# Shaping an antibody against a plasmid stabilization protein

The starting design is an antibody Fv that sits across the N-terminal strand and neighbouring helices of a plasmid stabilization protein from Campylobacterales. All structures and binding effects described here are computed, not measured.

Target sequence: MKIVYEEHFVKSLKNILSYIALDKKSAAKTFKSKLITHIGQIPNNPKMYKKSFYSNDETYRDMAFQGYTVTYKIEQTEIKILEIFKWQDK

Starting design: VH: EVQLVQSGAEVKKPGASVKVSCKASGYTLTSYVIHWVRQAPGQGLEWIGGINPLFGETKYRQKFQGRVTMTADTSTSTVYMELSSLRSEDTAVYYCARDRPLSYSSDYYDAFDVWGQGTLVTVSS VL: DVQVTQSPSSLSASVGDRVTITCRSSQSLDEYSIYDGLSWYLHKPGKAPQLLIYEIDDRASGVPDRFSGSGSGTDFTLTISSLQPEDFATYYCMQVRRLLATFGQGTKVEIK

Predicted structure:
């Protein structure tokens, strides 16, 4: 299954990375690298993370990562990465 | 050792086609995007396009759209670039190169970390 | 279309010199977007290009620490802190955005 990054996720990640980089640019690069690696495991087992707390549709899933939640949708041939946010912000 | 090994030099007439091969070894071909880059005599590097061999998806620089075809053969760990309707300005060294991001995410490119040795294609009347 | 211009087109230098090469893009690079990247390559005649720097300022594996990258927005720099005999080559920057890659025209570094 192919990973597809939705534009809202890309914008949210960019804001998070720019925030982290205010303290340390290397931490932002490490955060991005580790996040992309974790997302990369989803096609191996698309249902490995719990059903989304923020949706009634069971094809929506929430991955916890370093205090953030990544919401994705399981589709026929794709895994759509929809959003990233902090738990306090939802 | 991770390597990309390309086919030998070619001499072609204008209007012909050329098909250059790029064989991957030391890693799984389908794990990374493969790009093609050329350098004409006295010129800089020029990106032609790329292929994601996991999904068979291709992206071409607009100037080559309609003349270039990239394919992959996973059973032989080889990608191919075919350039048709050759002109003298297509005389160049053609390189294949591996992209850093893993193929399961085909939405972006990064940088080319492994390169083939190059294939000289000469187009002469 | 993105245009990527390097400066200078060529330079002459001696072993031990500090060398700087600039790369300027017609489109601003969004450093925190996964779709944007800037990398640097070394190319010698008869040899394959070699990746030096990726993601603006990260050195590729095996690249000596005399090579460094910097910059943001539209302006990027490759610095060689102390030029070595093996560093005489042509250098290229490359900007990526989504599924397109664009090389600069190259900077030839020659022995003085």
């Amino acid at each position: 299954m192919k990973i597809v990054y939705e534009e809202h996720f890309v914008k949210s990640l960019k804001n998070i990375l720019s925030y982290i980089a205010l303290d340390k640019k290397s931490a932002a690069k490490t955060f991005k690298s580790k996040l992309i690696t974790h997302i990369g495991q989803i096609p191996n087992n698309p249902k490995m993370y719990k059903k989304s707390f923020y949706s009634n549709d069971e094809t929506y899933r929430d991955m916890a990562f370093q205090g953030y939640t990544v919401t994705y949708k399981i589709e026929q041939t794709e895994i759509k990465i929809l959003e990233i946010f902090k738990w306090q912000d939802k | 050792e991770v390597q990309l090994v390309q086919s030998g030099a070619e001499v072609k007439k204008p209007g012909a086609s050329v098909k250059v091969s790029c064989k991957a070894s030391g890693y799984t071909l389908t794990s990374y995007v493969i790009h093609w880059v050329r350098q004409a005599p006295g010129q800089g590097l020029e990106w032609i396009g790329g292929i994601n061999p996991l999904f068979g998806e291709t992206k071409y620089r607009q100037k080559f759209q309609g003349r270039v075809t990239m394919t992959a053969d996973t059973s032989t760990s080889t990608v191919y670039m075919e350039l048709s309707s050759l002109r003298s300005e297509d005389t160049a060294v053609y390189y294949c190169a591996r992209d850093r991001p893993l193929s399961y995410s085909s939405d972006y490119y990064d940088a080319f970390d492994v390169w083939g040795q190059g294939t000289l294609v000469t187009v002469s009347s | 279309d993105v245009q990527v211009t390097q400066s200078p087109s060529s330079l002459s230098a001696s072993v031990g010199d500090r060398v700087t090469i600039t790369c300027r893009s017609s489109q601003s690079l969004d450093e925190y977007s996964i779709y944007d990247g800037l990398s640097w390559y070394l190319h010698k005649p008869g040899k394959a290009p070699q990746l030096l720097i990726y993601e603006i300022d990260d050195r590729a594996s095996g690249v000596p620490d005399r090579f460094s990258g910097s910059g943001s927005g539209t302006d990027f720099t490759l610095t060689i802190s102390s030029l070595q005999p093996e560093d005489f080559a042509t250098y290229y920057c490359m900007q990526v955005r989504r599924l397109l890659a664009t090389f600069g025209q190259g900077t030839k570094v020659e022995i003085k």

H: and L: mark heavy- and light-chain residues, numbered sequentially along each chain; target residues have no prefix. The heavy chain follows the strand from Lys2 to Tyr5, while acidic light-chain loops face helical Lys14, Lys25 and Lys29. Each round alters the reference, the best design so far, and its changes carry forward only if it does better.

## Along the strand and helices

What happens when H:Y104F in CDR-H3 is paired with L:Y32A in CDR-L1? The pair is predicted to diminish binding sharply. In the reference, H:Tyr104 rests against Ile3 and Gly40, and L:Tyr32 covers Lys14, Leu17, Ser18 and Ala21. One change removes a hydroxyl, the other a whole ring, but the variant cannot be placed reliably and this round cannot separate their effects.

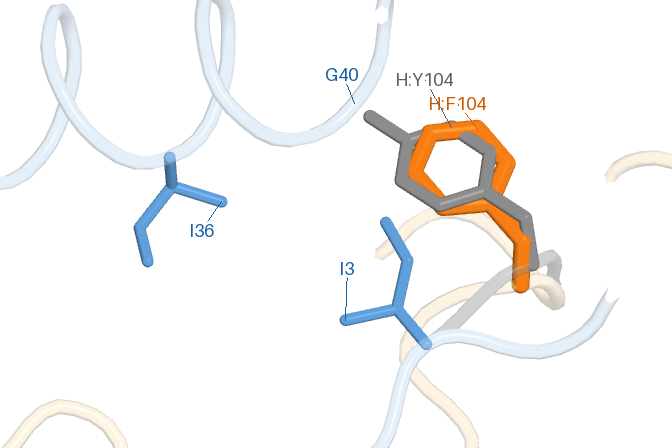
H:Y104F is overlaid on the reference pose near Ile3, Ile36 and Gly40, with the old side chain gray, the new one orange and target residues blue. Throughout, dashed lines are the polar contacts of just the one model drawn; some don't hold up in repeat predictions, and the text doesn't count them.

How do L:D30Y in CDR-L1 and L:D58E in CDR-L2 fare? The predicted effect is strongly negative. L:Glu58 preserves the salt bridge to Lys29, whereas L:Tyr30 touches Lys14 without the aspartate's salt bridge. That lost charge pairing is a plausible cause, though the longer glutamate may contribute.

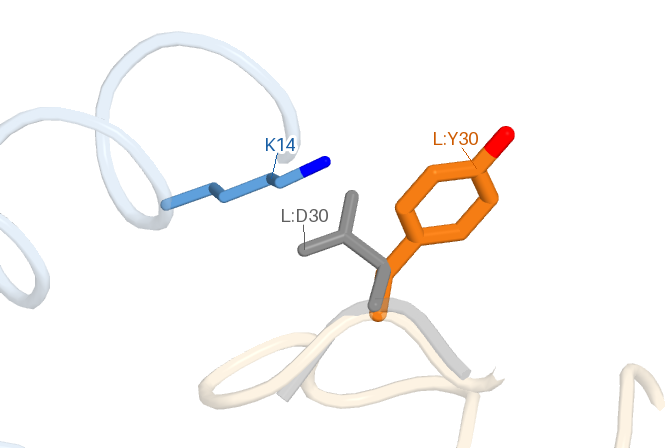
L:D30Y is shown beside Lys14.

What if CDR-L1 takes L:I34S and L:Y35W? This variant is predicted to bind far more weakly. L:Ile34 normally lies against Tyr5 and Val10, while L:Tyr35 touches Val10 and hydrogen-bonds to the Tyr5 backbone. No dependable arrangement emerges, but serine offers less nonpolar surface and tryptophan is bulkier and lacks the hydroxyl, so either could spoil the fit.

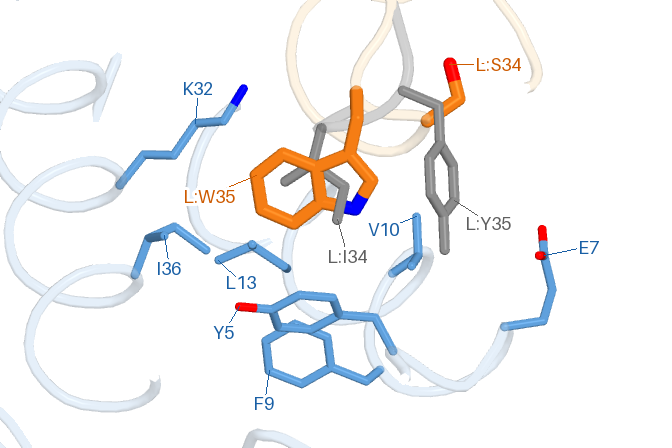
L:I34S and L:Y35W appear with target residues including Tyr5, Glu7 and Val10.

What comes of H:V33A in CDR-H1 with H:P101E in CDR-H3? Together they are predicted to be highly deleterious. Neither original residue holds a steady contact with the target, and the variant's placement is uncertain, so contacts offer no explanation. These residues may support loop shape.

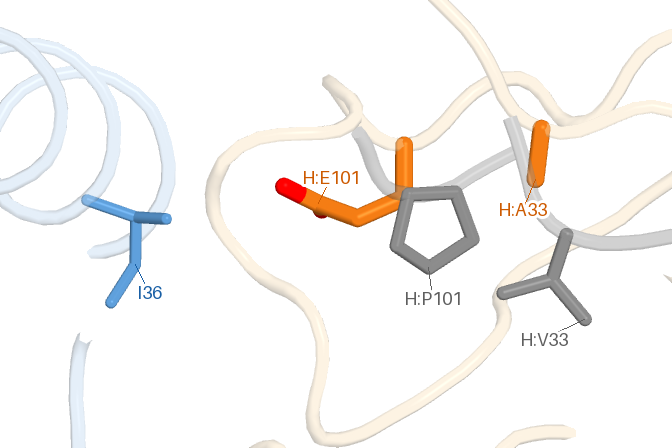
H:P101E and H:V33A are shown with Ile36.

And if H:V33A accompanies H:Y108P in CDR-H3? The combination is predicted to diminish binding. H:Ala33 makes no lasting contact, and proline loses the tyrosine's faint touch on Tyr5 and Ile36. Elsewhere, L:Glu55 gains a salt bridge to Lys32 while L:Arg98 loses its own to Glu7, suggesting a shift in how the antibody sits.

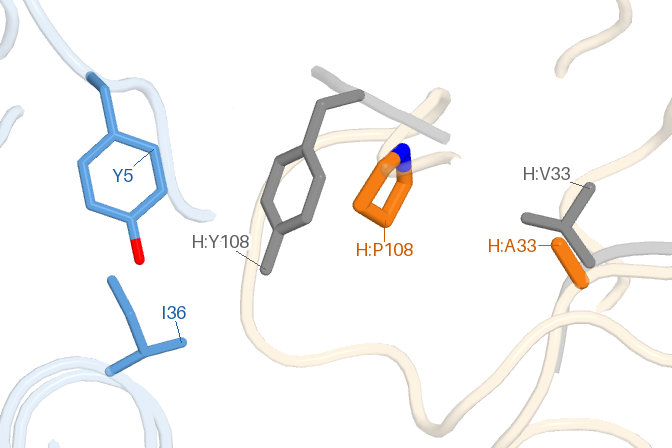
H:Y108P and H:V33A appear with Tyr5 and Ile36.

What does H:Y104F do alone? It is predicted to be neutral, so tyrosine stays. Phenylalanine keeps the backbone-to-backbone hydrogen bond with Ile3 and still fits against Ile3 and Gly40. The hydroxyl seems dispensable, which points to L:Y32A as the trouble in the first round.

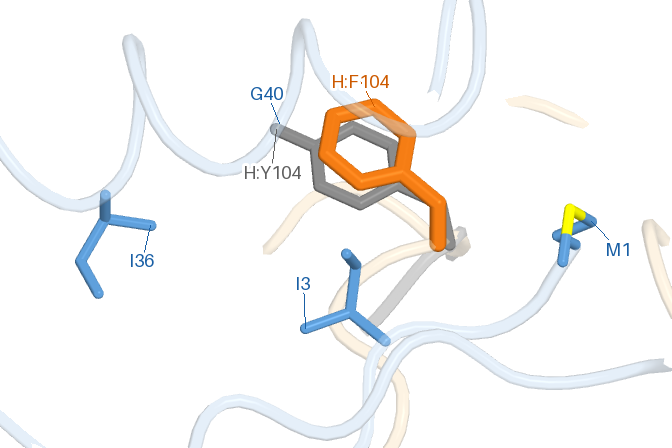
H:Y104F is shown among Met1, Ile3, Ile36 and Gly40.

## The light-chain loops and the helical face

Suppose H:Y104F comes with L:Y32N instead? The predicted effect is negative. H:Phe104 retains its contacts, while L:Asn32 touches Lys14 and Leu17 and hydrogen-bonds to Ser18 but no longer reaches Ala21. L:Ile34 picks up Lys32, and L:Tyr35 loses its bond to Tyr5. Since H:Y104F alone is neutral, asparagine's polar contact seems a poor trade for an aromatic ring.

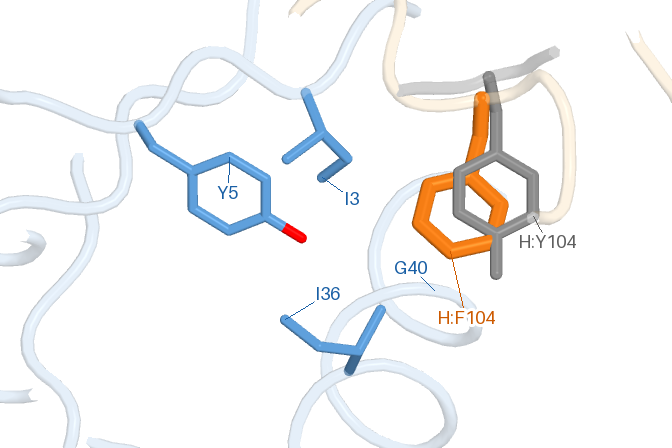
H:Y104F appears with Ile3, Tyr5, Ile36 and Gly40.

How about L:Y32T with L:D58E? Binding is predicted to diminish greatly, and the variant finds no trustworthy position on the target. Threonine is probably too small to replace tyrosine's cover from Lys14 to Ala21, although an effect on the L:Asp58 bridge to Lys29 cannot be excluded.

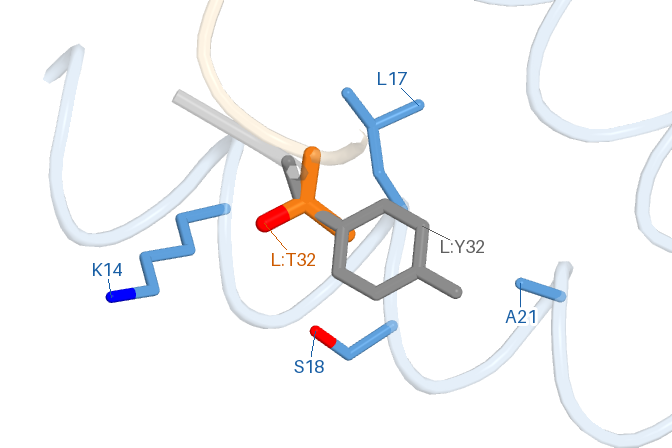
L:Y32T is shown with Lys14, Leu17, Ser18 and Ala21.

Where does combining L:D30Y with L:Y32L lead? The design is predicted to bind more weakly. The Lys14 salt bridge disappears, and leucine keeps only Leu17 of the tyrosine's partners. New contacts from L:Glu31 to Lys25, and from L:Ile34 and L:Glu55 to Lys32, apparently do not compensate.

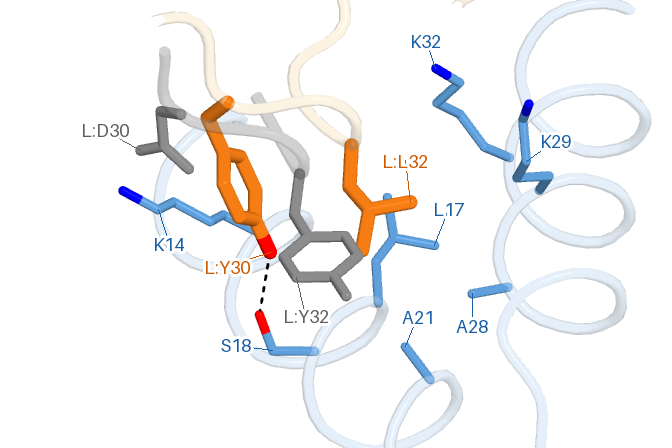
L:Y32L and L:D30Y appear with target residues including Lys14, Leu17 and Ala21.

What follows from L:E31D and L:Y35F in CDR-L1? They are predicted to be deleterious. The shorter acid loses the salt bridge to Lys25, and phenylalanine stays against Val10 but drops the hydrogen bond to the Tyr5 backbone. The L:Arg98 bridge to Glu7 also goes. Any of these losses could matter.

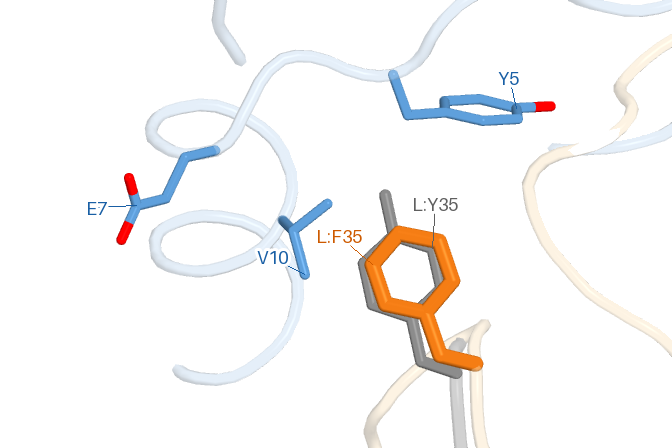
L:Y35F is shown near Tyr5, Glu7 and Val10.

What is the effect of L:D57I alone in CDR-L2? It is predicted to diminish binding severely. L:Asp57 forms salt bridges with both Lys25 and Lys29, which isoleucine cannot do. The variant has no reliable bound arrangement, but the likely lesson is that these lysines need a negative charge nearby.

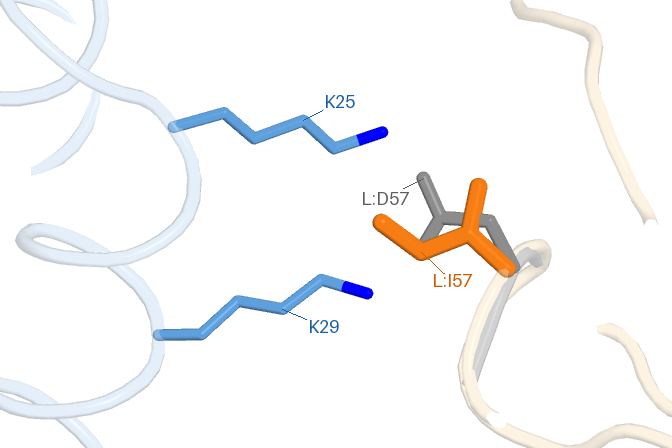
L:D57I is overlaid on the reference pose beside Lys25 and Lys29.

How does L:Y32W fare by itself? It is predicted to boost binding, and this design becomes the reference. Tryptophan keeps the contacts with Lys14, Leu17, Ser18 and Ala21 and extends to Lys25, Ala28 and Lys29. Its larger ring system probably buries more nonpolar surface, including the lysines' carbon chains, consistent with the setbacks in every round that shrinks this residue.

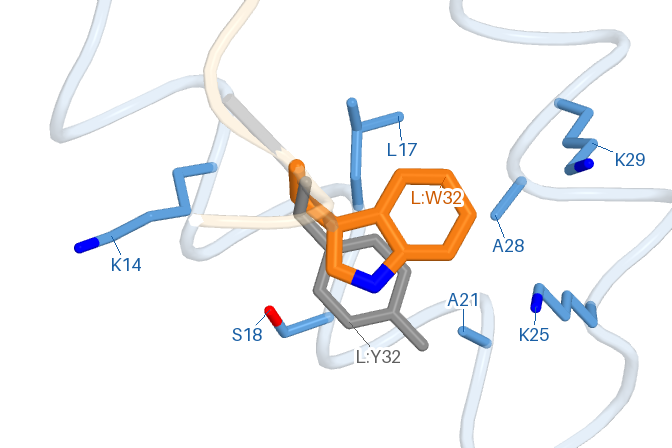
L:Y32W is shown among Lys14, Leu17, Ser18, Ala21, Lys25, Ala28 and Lys29.

## Around the strand and the interface rim

With L:Trp32 in place, what do H:Y104H and L:D30W bring? The predicted effect is negative. Histidine keeps the Ile3 backbone bond and the Gly40 contact, adding a hydrogen bond to the Gly40 backbone. L:Trp30 touches Lys14 but forfeits the salt bridge. That loss recurs whenever L:Asp30 is replaced, making it a suspect, though no round isolates it.

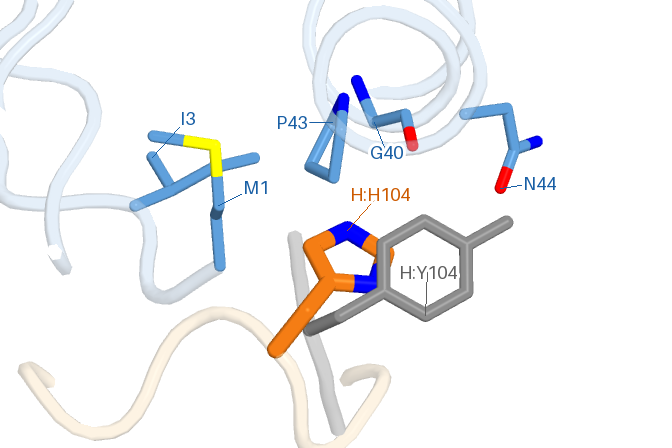
H:Y104H appears with Met1, Ile3, Gly40, Pro43 and Asn44.

What about H:E57D in CDR-H2 with L:L99R in CDR-L3? The pair is predicted to be beneficial, and both enter the reference. H:Asp57 maintains the salt bridge to Lys2, while neither L:Leu99 nor L:Arg99 steadily touches the target. H:Ser105 gains a hydrogen bond to the Ile3 backbone, and L:Glu55 a salt bridge to Lys32. The benefit may be indirect, and neither change can claim it alone.

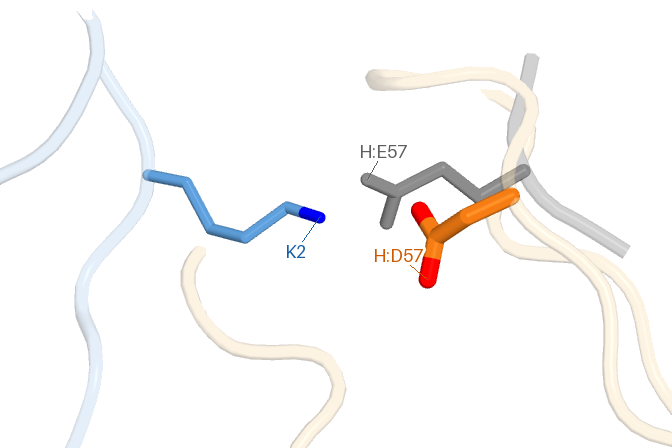
H:E57D is shown beside Lys2.

What results from H:L54K in CDR-H2 and H:S103A in CDR-H3? The variant is predicted to bind more tightly and becomes the reference. Neither position has a persistent target contact before or after, so the contacts leave this gain unexplained.

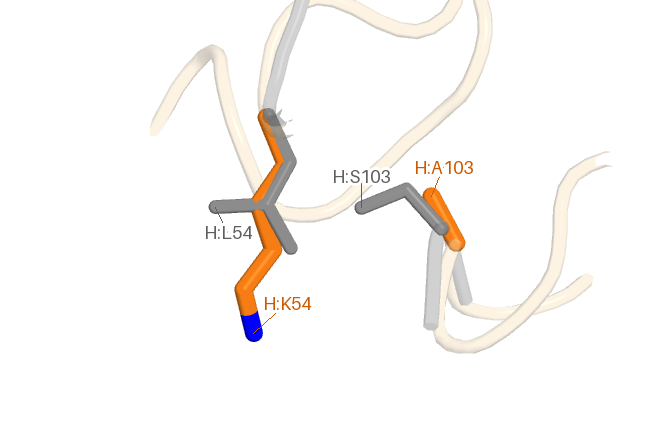
H:L54K and H:S103A are shown with no target residue close enough to draw.

## What the target wants from a binder

The best design carries L:Y32W, H:E57D, L:L99R, H:L54K and H:S103A. It is predicted to bind far more tightly than the start, with a confidently modelled interface.

Final design: VH: EVQLVQSGAEVKKPGASVKVSCKASGYTLTSYVIHWVRQAPGQGLEWIGGINPKFGDTKYRQKFQGRVTMTADTSTSTVYMELSSLRSEDTAVYYCARDRPLAYSSDYYDAFDVWGQGTLVTVSS VL: DVQVTQSPSSLSASVGDRVTITCRSSQSLDEWSIYDGLSWYLHKPGKAPQLLIYEIDDRASGVPDRFSGSGSGTDFTLTISSLQPEDFATYYCMQVRRRLATFGQGTKVEIK

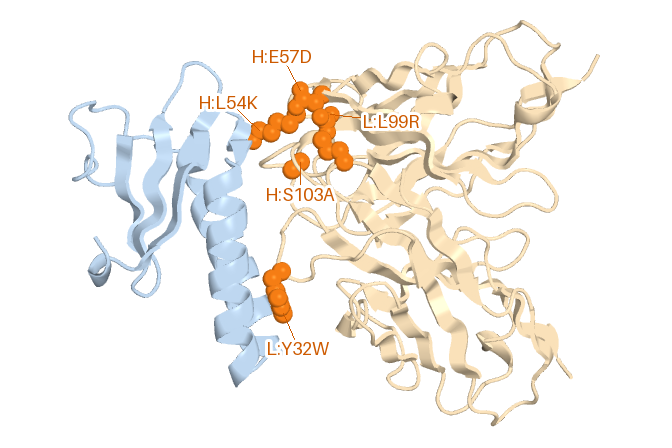
The whole final complex shows the target in pale blue, the binder in pale orange and side chains that differ from the start as orange spheres.

On the helices, the predictions favor a large aromatic, L:Trp32, accompanied by acids: L:Asp30 for Lys14, L:Glu31 for Lys25, L:Asp57 for Lys25 and Lys29, and L:Asp58 for Lys29. L:Ile34 and L:Tyr35 supply nonpolar cover for Val10, and L:Arg98 pairs with Glu7.

Along the strand, they favor H:Phe55 against Met1 and Lys2, the acidic H:Asp57 facing Lys2, and tyrosine or phenylalanine at H:104. H:Tyr104, H:Ser105 and H:Asp107 hydrogen-bond to the target's backbone.

They argue against shrinking L:32 or trading lysine-facing acids for uncharged side chains. Paired changes also suggest caution with L:Ile34, L:Tyr35, shortening L:Glu31, and altering H:Val33 while adding or removing proline in CDR-H3.